# Fitting a helical minibinder to a GP-PDE domain

How can a small protein cover exposed aromatic rings without stranding the charged groups beside them? This site on a GP-PDE domain-containing protein poses that problem, mixing tryptophan, phenylalanine and proline with lysine and arginine.

Target: MILISHRGNLSGPDPDKENNPTQVNKTLDLGYDCEVDLWIKDDVWYLGHDEPKYKIDINFVSRPKLWIHVKNLEGLEKIPRWMNFFWHQTDDFTLTSKHFIWTFPDKKTCQKSVIVDNNKNWRDKNYDCFGVCTDWVL

Starting binder, 84 residues: QTELEKIKASFNEIAEDVAQFIRKNGNREIFKNGVKNLYYFLVNHLGDKLDMTEEEVDELIEQTPESSVDGFEEIAAKILEAAQ

Folding the sequences together gives this model.
């Protein structure tokens, strides 16, 4: 089962470093997959949860092991198809472009599921699925 | 169509998209990342059924110093052969 860092968080939420390209790169270099929030506005690429915050380039988003939460329509239109991306609000499930099931907290899982669980004690759930996206990979 | 055949078909679609991306935007970083994206696609879907390590992929990349579409396609074919 793989661990996916939520926004580059390692040992709990860190709002000052979430979606920061340096923190995301650190997370990937530690051997975790990483979920990021992506915006494309007038062909400029940004990371940020509630709004575009950190300008990035195409080399950054090409990094393997990214799980890209697309945040706007231009992002969905222009993200290269070979990247692993998804659109997710509050629905129980969505598909990623690479056919994994991004799963809202507390919903059912299968072997293709990535479950979101941002509780510090998420390991007590004993998930049996593809992966967990969490603030607590450490 | 078996699950393996579907995975291989998806791999070939991804490889084609990466090759076109390299042709348009090619640099060494995009080349390496494109190869790694193909490799991890198979790792994520096949697990132990993929007969290739990341270290072997890194060596294939190093042995291909040009960031060409032809070089990419050659590596992609070797990765796909490891999917049994």
């Amino acid at each position: 089962m793989i661990l996916i860092s939520h926004r580059g968080n390692l040992s709990g939420p860190d709002p000052d470093k979430e979606n920061n390209p340096t923190q995301v790169n650190k997370t990937l270099d530690l051997g975790y997959d990483c979920e990021v929030d992506l915006w494309i506005k007038d062909d400029v690429w940004y990371l940020g949860h509630d709004e575009p915050k950190y300008k990035i380039d195409i080399n950054f988003v090409s990094r393997p092991k990214l799980w890209i939460h697309v945040k706007n329509l231009e992002g969905l239109e222009k993200i290269p198809r070979w990247m692993n991306f998804f659109w997710h609000q509050t629905d129980d499930f969505t598909l990623t472009s690479k056919h994994f099931i991004w799963t809202f907290p507390d919903k059912k899982t299968c072997q293709k599921s990535v479950i979101v669980d941002n509780n510090k004690n998420w390991r007590d759930k004993n998930y049996d699925c593809f992966g967990v996206c969490t603030d607590w990979v450490l | 169509q078996t699950e393996l055949e579907k995975i291989k078909a998806s791999f070939n679609e991804i490889a084609e998209d990466v090759a076109q991306f390299i042709r348009k935007n090619g640099n060494r970083e995009i080349f390496k990342n494109g190869v790694k994206n193909l490799y991890y696609f198979l790792v994520n879907h096949l697990g132990d059924k993929l007969d290739m390590t990341e270290e072997e992929v890194d060596e294939l990349i190093e042995q291909t110093p040009e960031s060409s579409v032809d070089g990419f396609e050659e590596i992609a074919a070797k990765i796909l052969e490891a999917a049994q």

None of these binders has been made or assayed, so every structure and outcome is a prediction. Each variant is built on, and compared with, the best design so far, called the incumbent.

## The surface around target W82 and P64

The first variant combines F21Q and N37W. Binder F21 rests on target I58, P80 and W82, while binder N37 touches P64 and W82 and hydrogen-bonds to K98 and the S62 backbone. Given these substitutions, the model expects diminished binding. Q21 scarcely reaches its old partners, and W37 extends to target M83 and N84 but gives up K98. Either loss could be responsible.

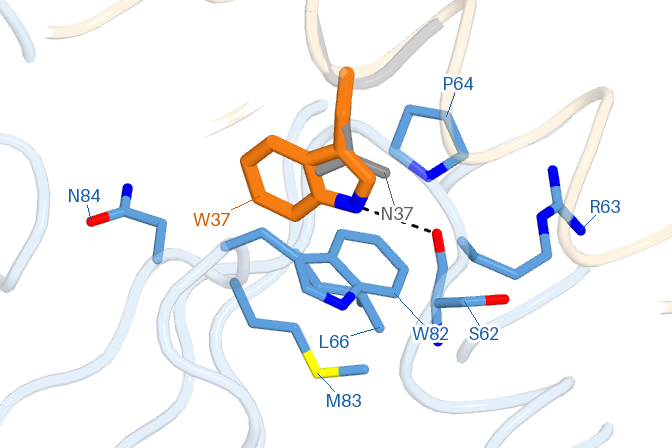
N37W beside target S62, P64, W82 and M83, with the old side chain gray, the new one orange and the target blue. In every panel, a dashed line is a polar contact in that particular model; the description keeps to bonds found in a majority of the models.

Next, N37Q changes the same asparagine, and N44L replaces one lying against target F100 and F130. When both enter the incumbent, predicted binding declines sharply. Q37 hydrogen-bonds to the target backbone at S62 and R63 but leaves K98 and P64, while L44 keeps both phenylalanines. The pairing prevents us from assigning blame.

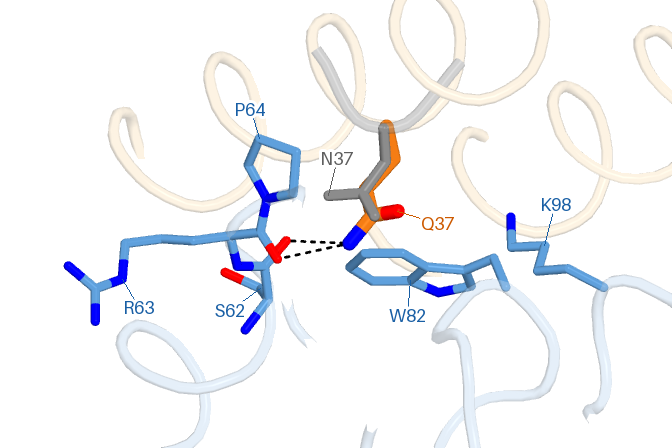
N37Q with target S62, R63, P64, W82 and K98.

Y40L replaces a binder tyrosine that leans on target P64 and K65. With the incumbent as baseline, it lowers predicted affinity. Leucine touches the same residues, but a flat ring probably covers proline and the lysine's carbon chain better.

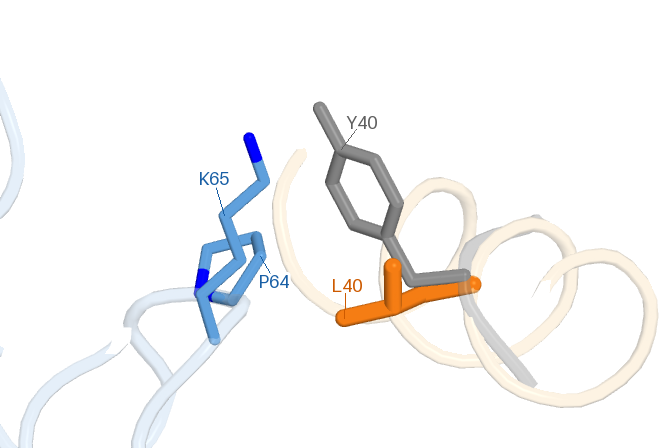
Y40L with target P64 and K65.

I14D and N33D introduce carboxylates. Binder I14 touches target W82, and binder N33 hydrogen-bonds to S62 and meets P64. When the pair is modelled, the complex is about as stable as before, and the incumbent stays. D14 trades W82 for a salt bridge with target K98, while the new aspartate at 33 keeps the S62 bond. Gains and losses may cancel.

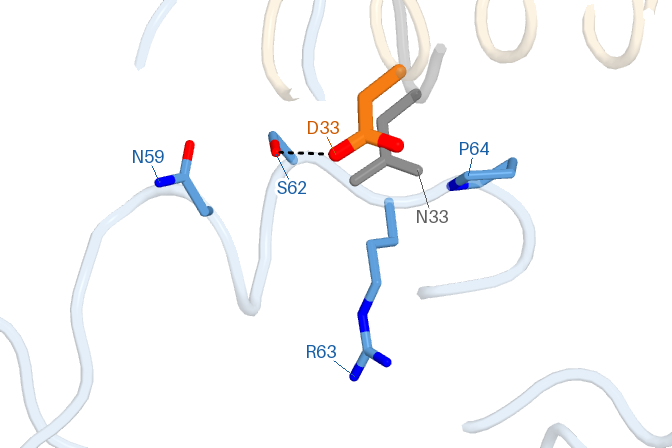
N33D with target N59, S62, R63 and P64.

I14V trims one carbon from the isoleucine against target W82. Given this substitution, the model expects weaker binding. Valine still reaches the ring, but presumably covers less of it and, unlike aspartate, offers no charge in compensation.

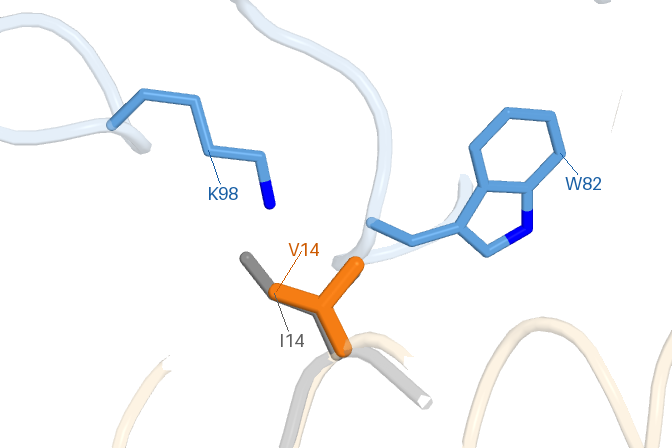
I14V with target W82 and K98.

N33I puts a hydrocarbon in place of the binder amide bonded to target S62. Once it is introduced, predicted binding falls. Isoleucine touches target N59, S62, R63 and W82 but cannot hydrogen-bond, and binder I14 and F21 lose W82 and P80, respectively. The S62 bond, which aspartate preserved, seems worth more than the added nonpolar contact.

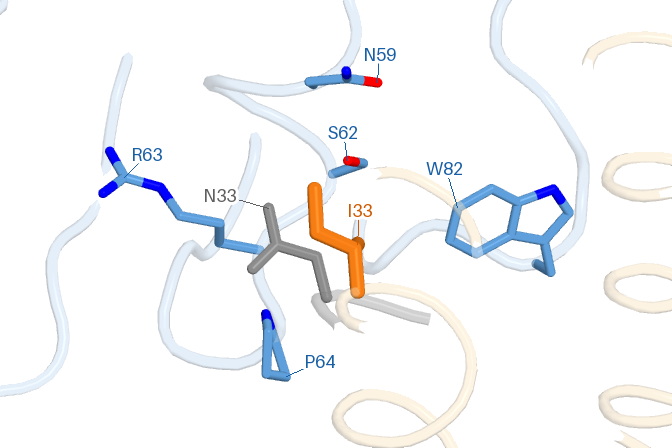
N33I with target N59, S62, R63, P64 and W82.

N37D puts a charge on the binder residue that hydrogen-bonds to target K98 and the S62 backbone. Against the incumbent, it raises predicted affinity, and this variant takes over. D37 stays on W82 and forms a salt bridge with K98, apparently outweighing the lost S62 and P64 contacts and a lost bridge between binder D17 and target R81. Neither tryptophan nor glutamine here engaged the lysine.

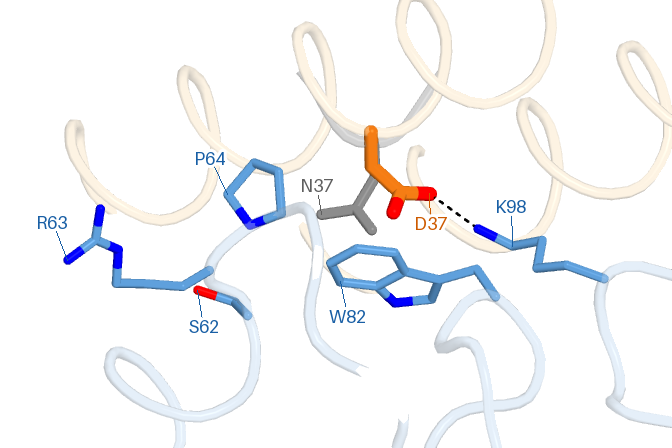
N37D with target S62, R63, P64, W82 and K98.

D17N and F21G alter two binder residues touching target W82, with F21 also covering I58 and P80. When they are modelled, the complex is severely destabilized, and no reliable bound arrangement emerges. Glycine removes the ring and tends to weaken helices, making it the likelier culprit, although the substitutions are not separated.

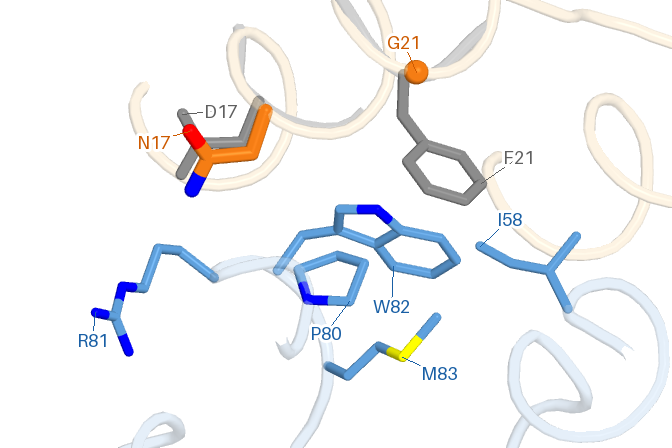
F21G and D17N laid onto the incumbent's pose, near target I58, P80, R81 and W82.

## The surface from target K98 to F130

N44L now appears alone, replacing the binder amide against target F100 and F130. Given this substitution, the model expects much poorer binding. Leucine keeps both neighbors, while binder I14 loses a contact with target K98 and D17 regains R81. These shifts do not readily explain so large a drop, and aromatic neighbors evidently do not guarantee that leucine fits.

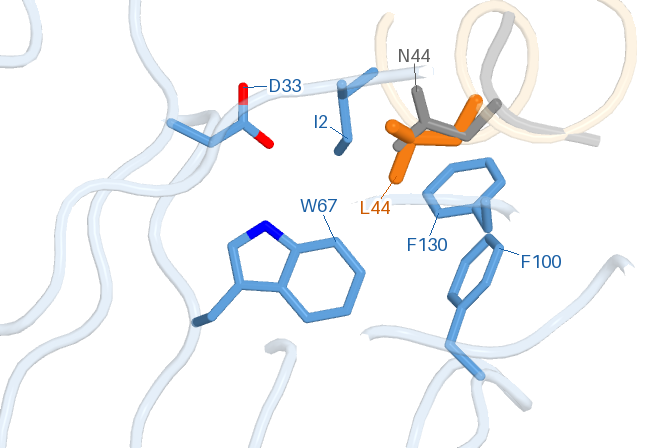
N44L with target D33, W67, F100 and F130.

S10T comes with F41N. Binder S10 only grazes target H99, whereas binder F41 lies against K98. When both are introduced, predicted binding declines. T10 remains marginal, and N41 largely withdraws from the lysine. Losing the ring's cover over K98 is a plausible cause, though threonine may contribute.

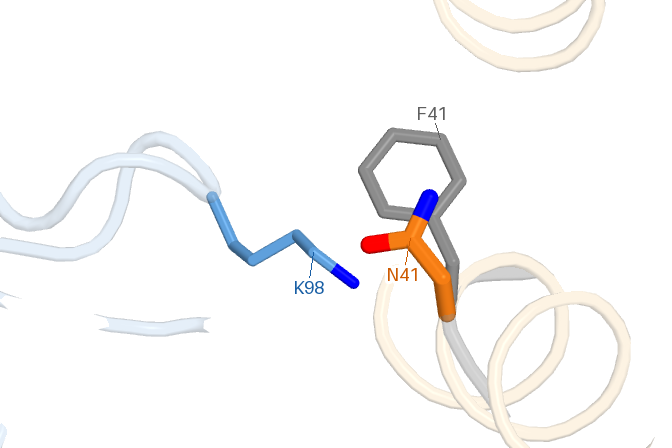
F41N with target K98.

## The binder's outer helices and its face toward W82

E62D shortens an acidic side chain in the binder's third helix that has no lasting target contact. Relative to the incumbent, it keeps predicted affinity near baseline and is not retained. Aspartate likewise stays clear of the target, which probably explains the indifference.

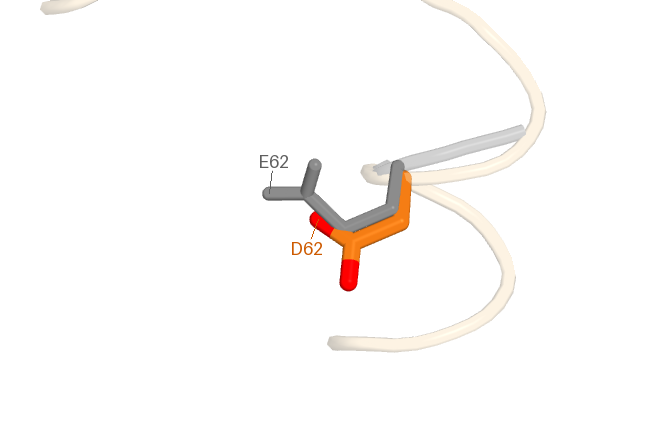
E62D, with no target residue close enough to draw.

G34A accompanies E73R. Binder G34 just brushes target W82, and E73, in the fourth helix, makes no steady target contact. When the pair is modelled, the complex is stabilized, and both substitutions pass into the new incumbent. The alanine methyl now rests on W82, while binder D17 leaves that ring and R73 stays off the interface. Alanine may fill a small gap and steady its helix, but an indirect effect of the charge reversal cannot be excluded.

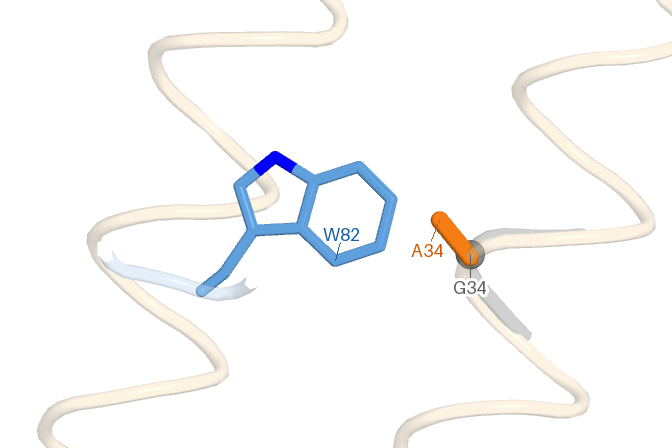
G34A with target W82.

## The second helix and its neighbors

N44L returns in this new background, where binder N44 again meets target F100 and F130. Given the substitution, the model expects diminished binding. Leucine keeps those contacts, but binder H45 loses target H99 and its hydrogen bond to K112, and binder Y40 moves from P64 to target D33. Leucine may be nudging this end of the helix out of place.

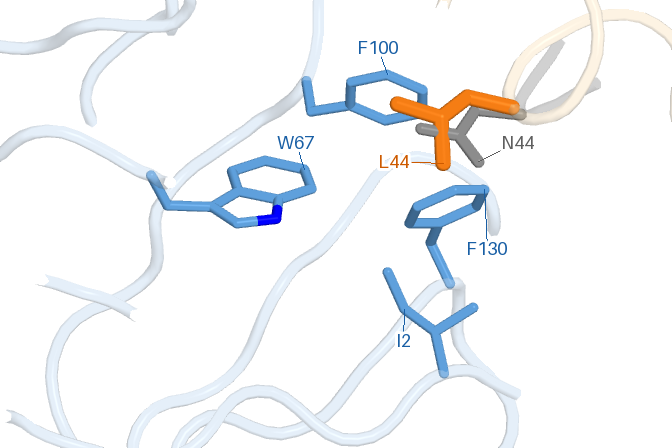
N44L with target I2, W67, F100 and F130.

V18I enlarges a binder valine touching target W82, and is paired with N44L at F100 and F130. When both enter the incumbent, predicted binding drops steeply. Each new residue keeps its partners, yet binder A34 loses W82, and binder K36 and Y40 lose P64. The drop exceeds that for N44L alone, suggesting that isoleucine crowds the tryptophan, at least in this combination.

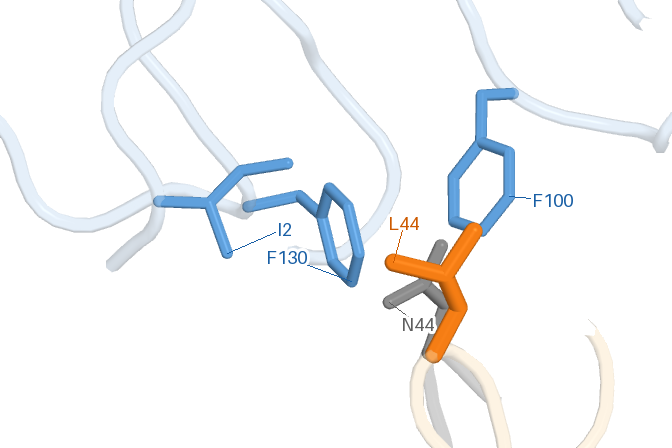
N44L with target I2, F100 and F130.

K36G removes a binder side chain that lies on target P64. With the incumbent as baseline, predicted affinity is essentially level, and the lysine stays. Glycine hardly reaches the proline, so that contact appears to contribute little.

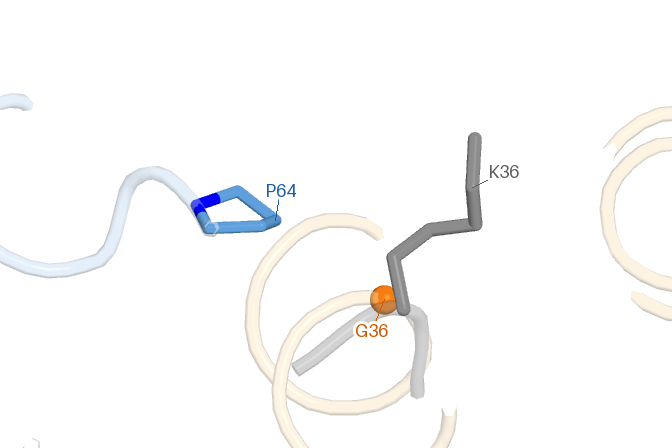
K36G with target P64.

S10A strips the hydroxyl from the binder serine skimming target H99. When it is modelled, the complex is practically unaffected, and the incumbent stands. Alanine is equally peripheral, suggesting that the hydroxyl does little here.

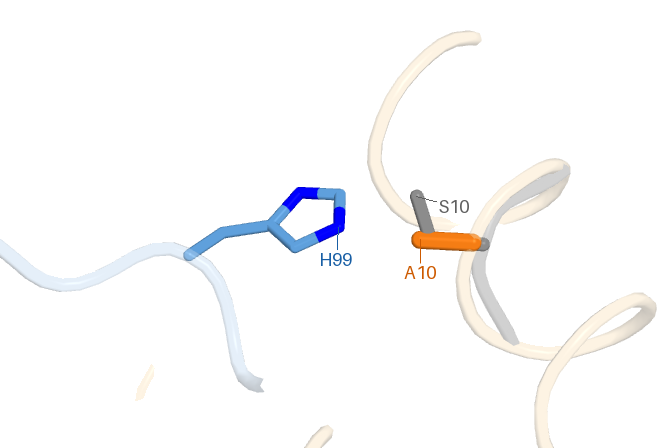
S10A with target H99.

## What the site asks of a binder

The best design carries G34A, N37D and E73R, and is predicted to bind better than the start, with a confidently modelled interface.

Final binder: QTELEKIKASFNEIAEDVAQFIRKNGNREIFKNAVKDLYYFLVNHLGDKLDMTEEEVDELIEQTPESSVDGFREIAAKILEAAQ

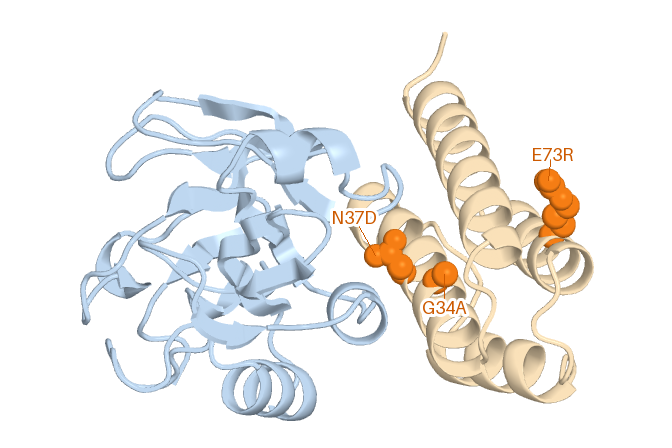
The final complex, with the target pale blue, the binder pale orange and side chains that differ from the start as orange spheres.

The predictions favor closely fitted nonpolar cover for target W82, supplied by binder I14, V18, F21 and A34, although the evidence for the last three comes from paired substitutions. They also favor polar partners beside that patch: aspartate at binder 37 for target K98, and a hydrogen-bonding residue at 33 for target S62.

Further along the binder's second helix, they favor aromatic rings at 40, against target P64 and K65, and probably at 41, against K98. Asparagine is preferred to leucine at 44, beside target F100 and F130. Binder H45, never varied, anchors to target K98 and K112 in the model, while positions 10, 36 and 62 tolerate at least some change.

The predictions argue against shrinking the binder's interface rings, trimming I14 to valine, or placing isoleucine at 33 or leucine at 44. On this surface, making a polar residue greasier is no dependable route to better predicted binding.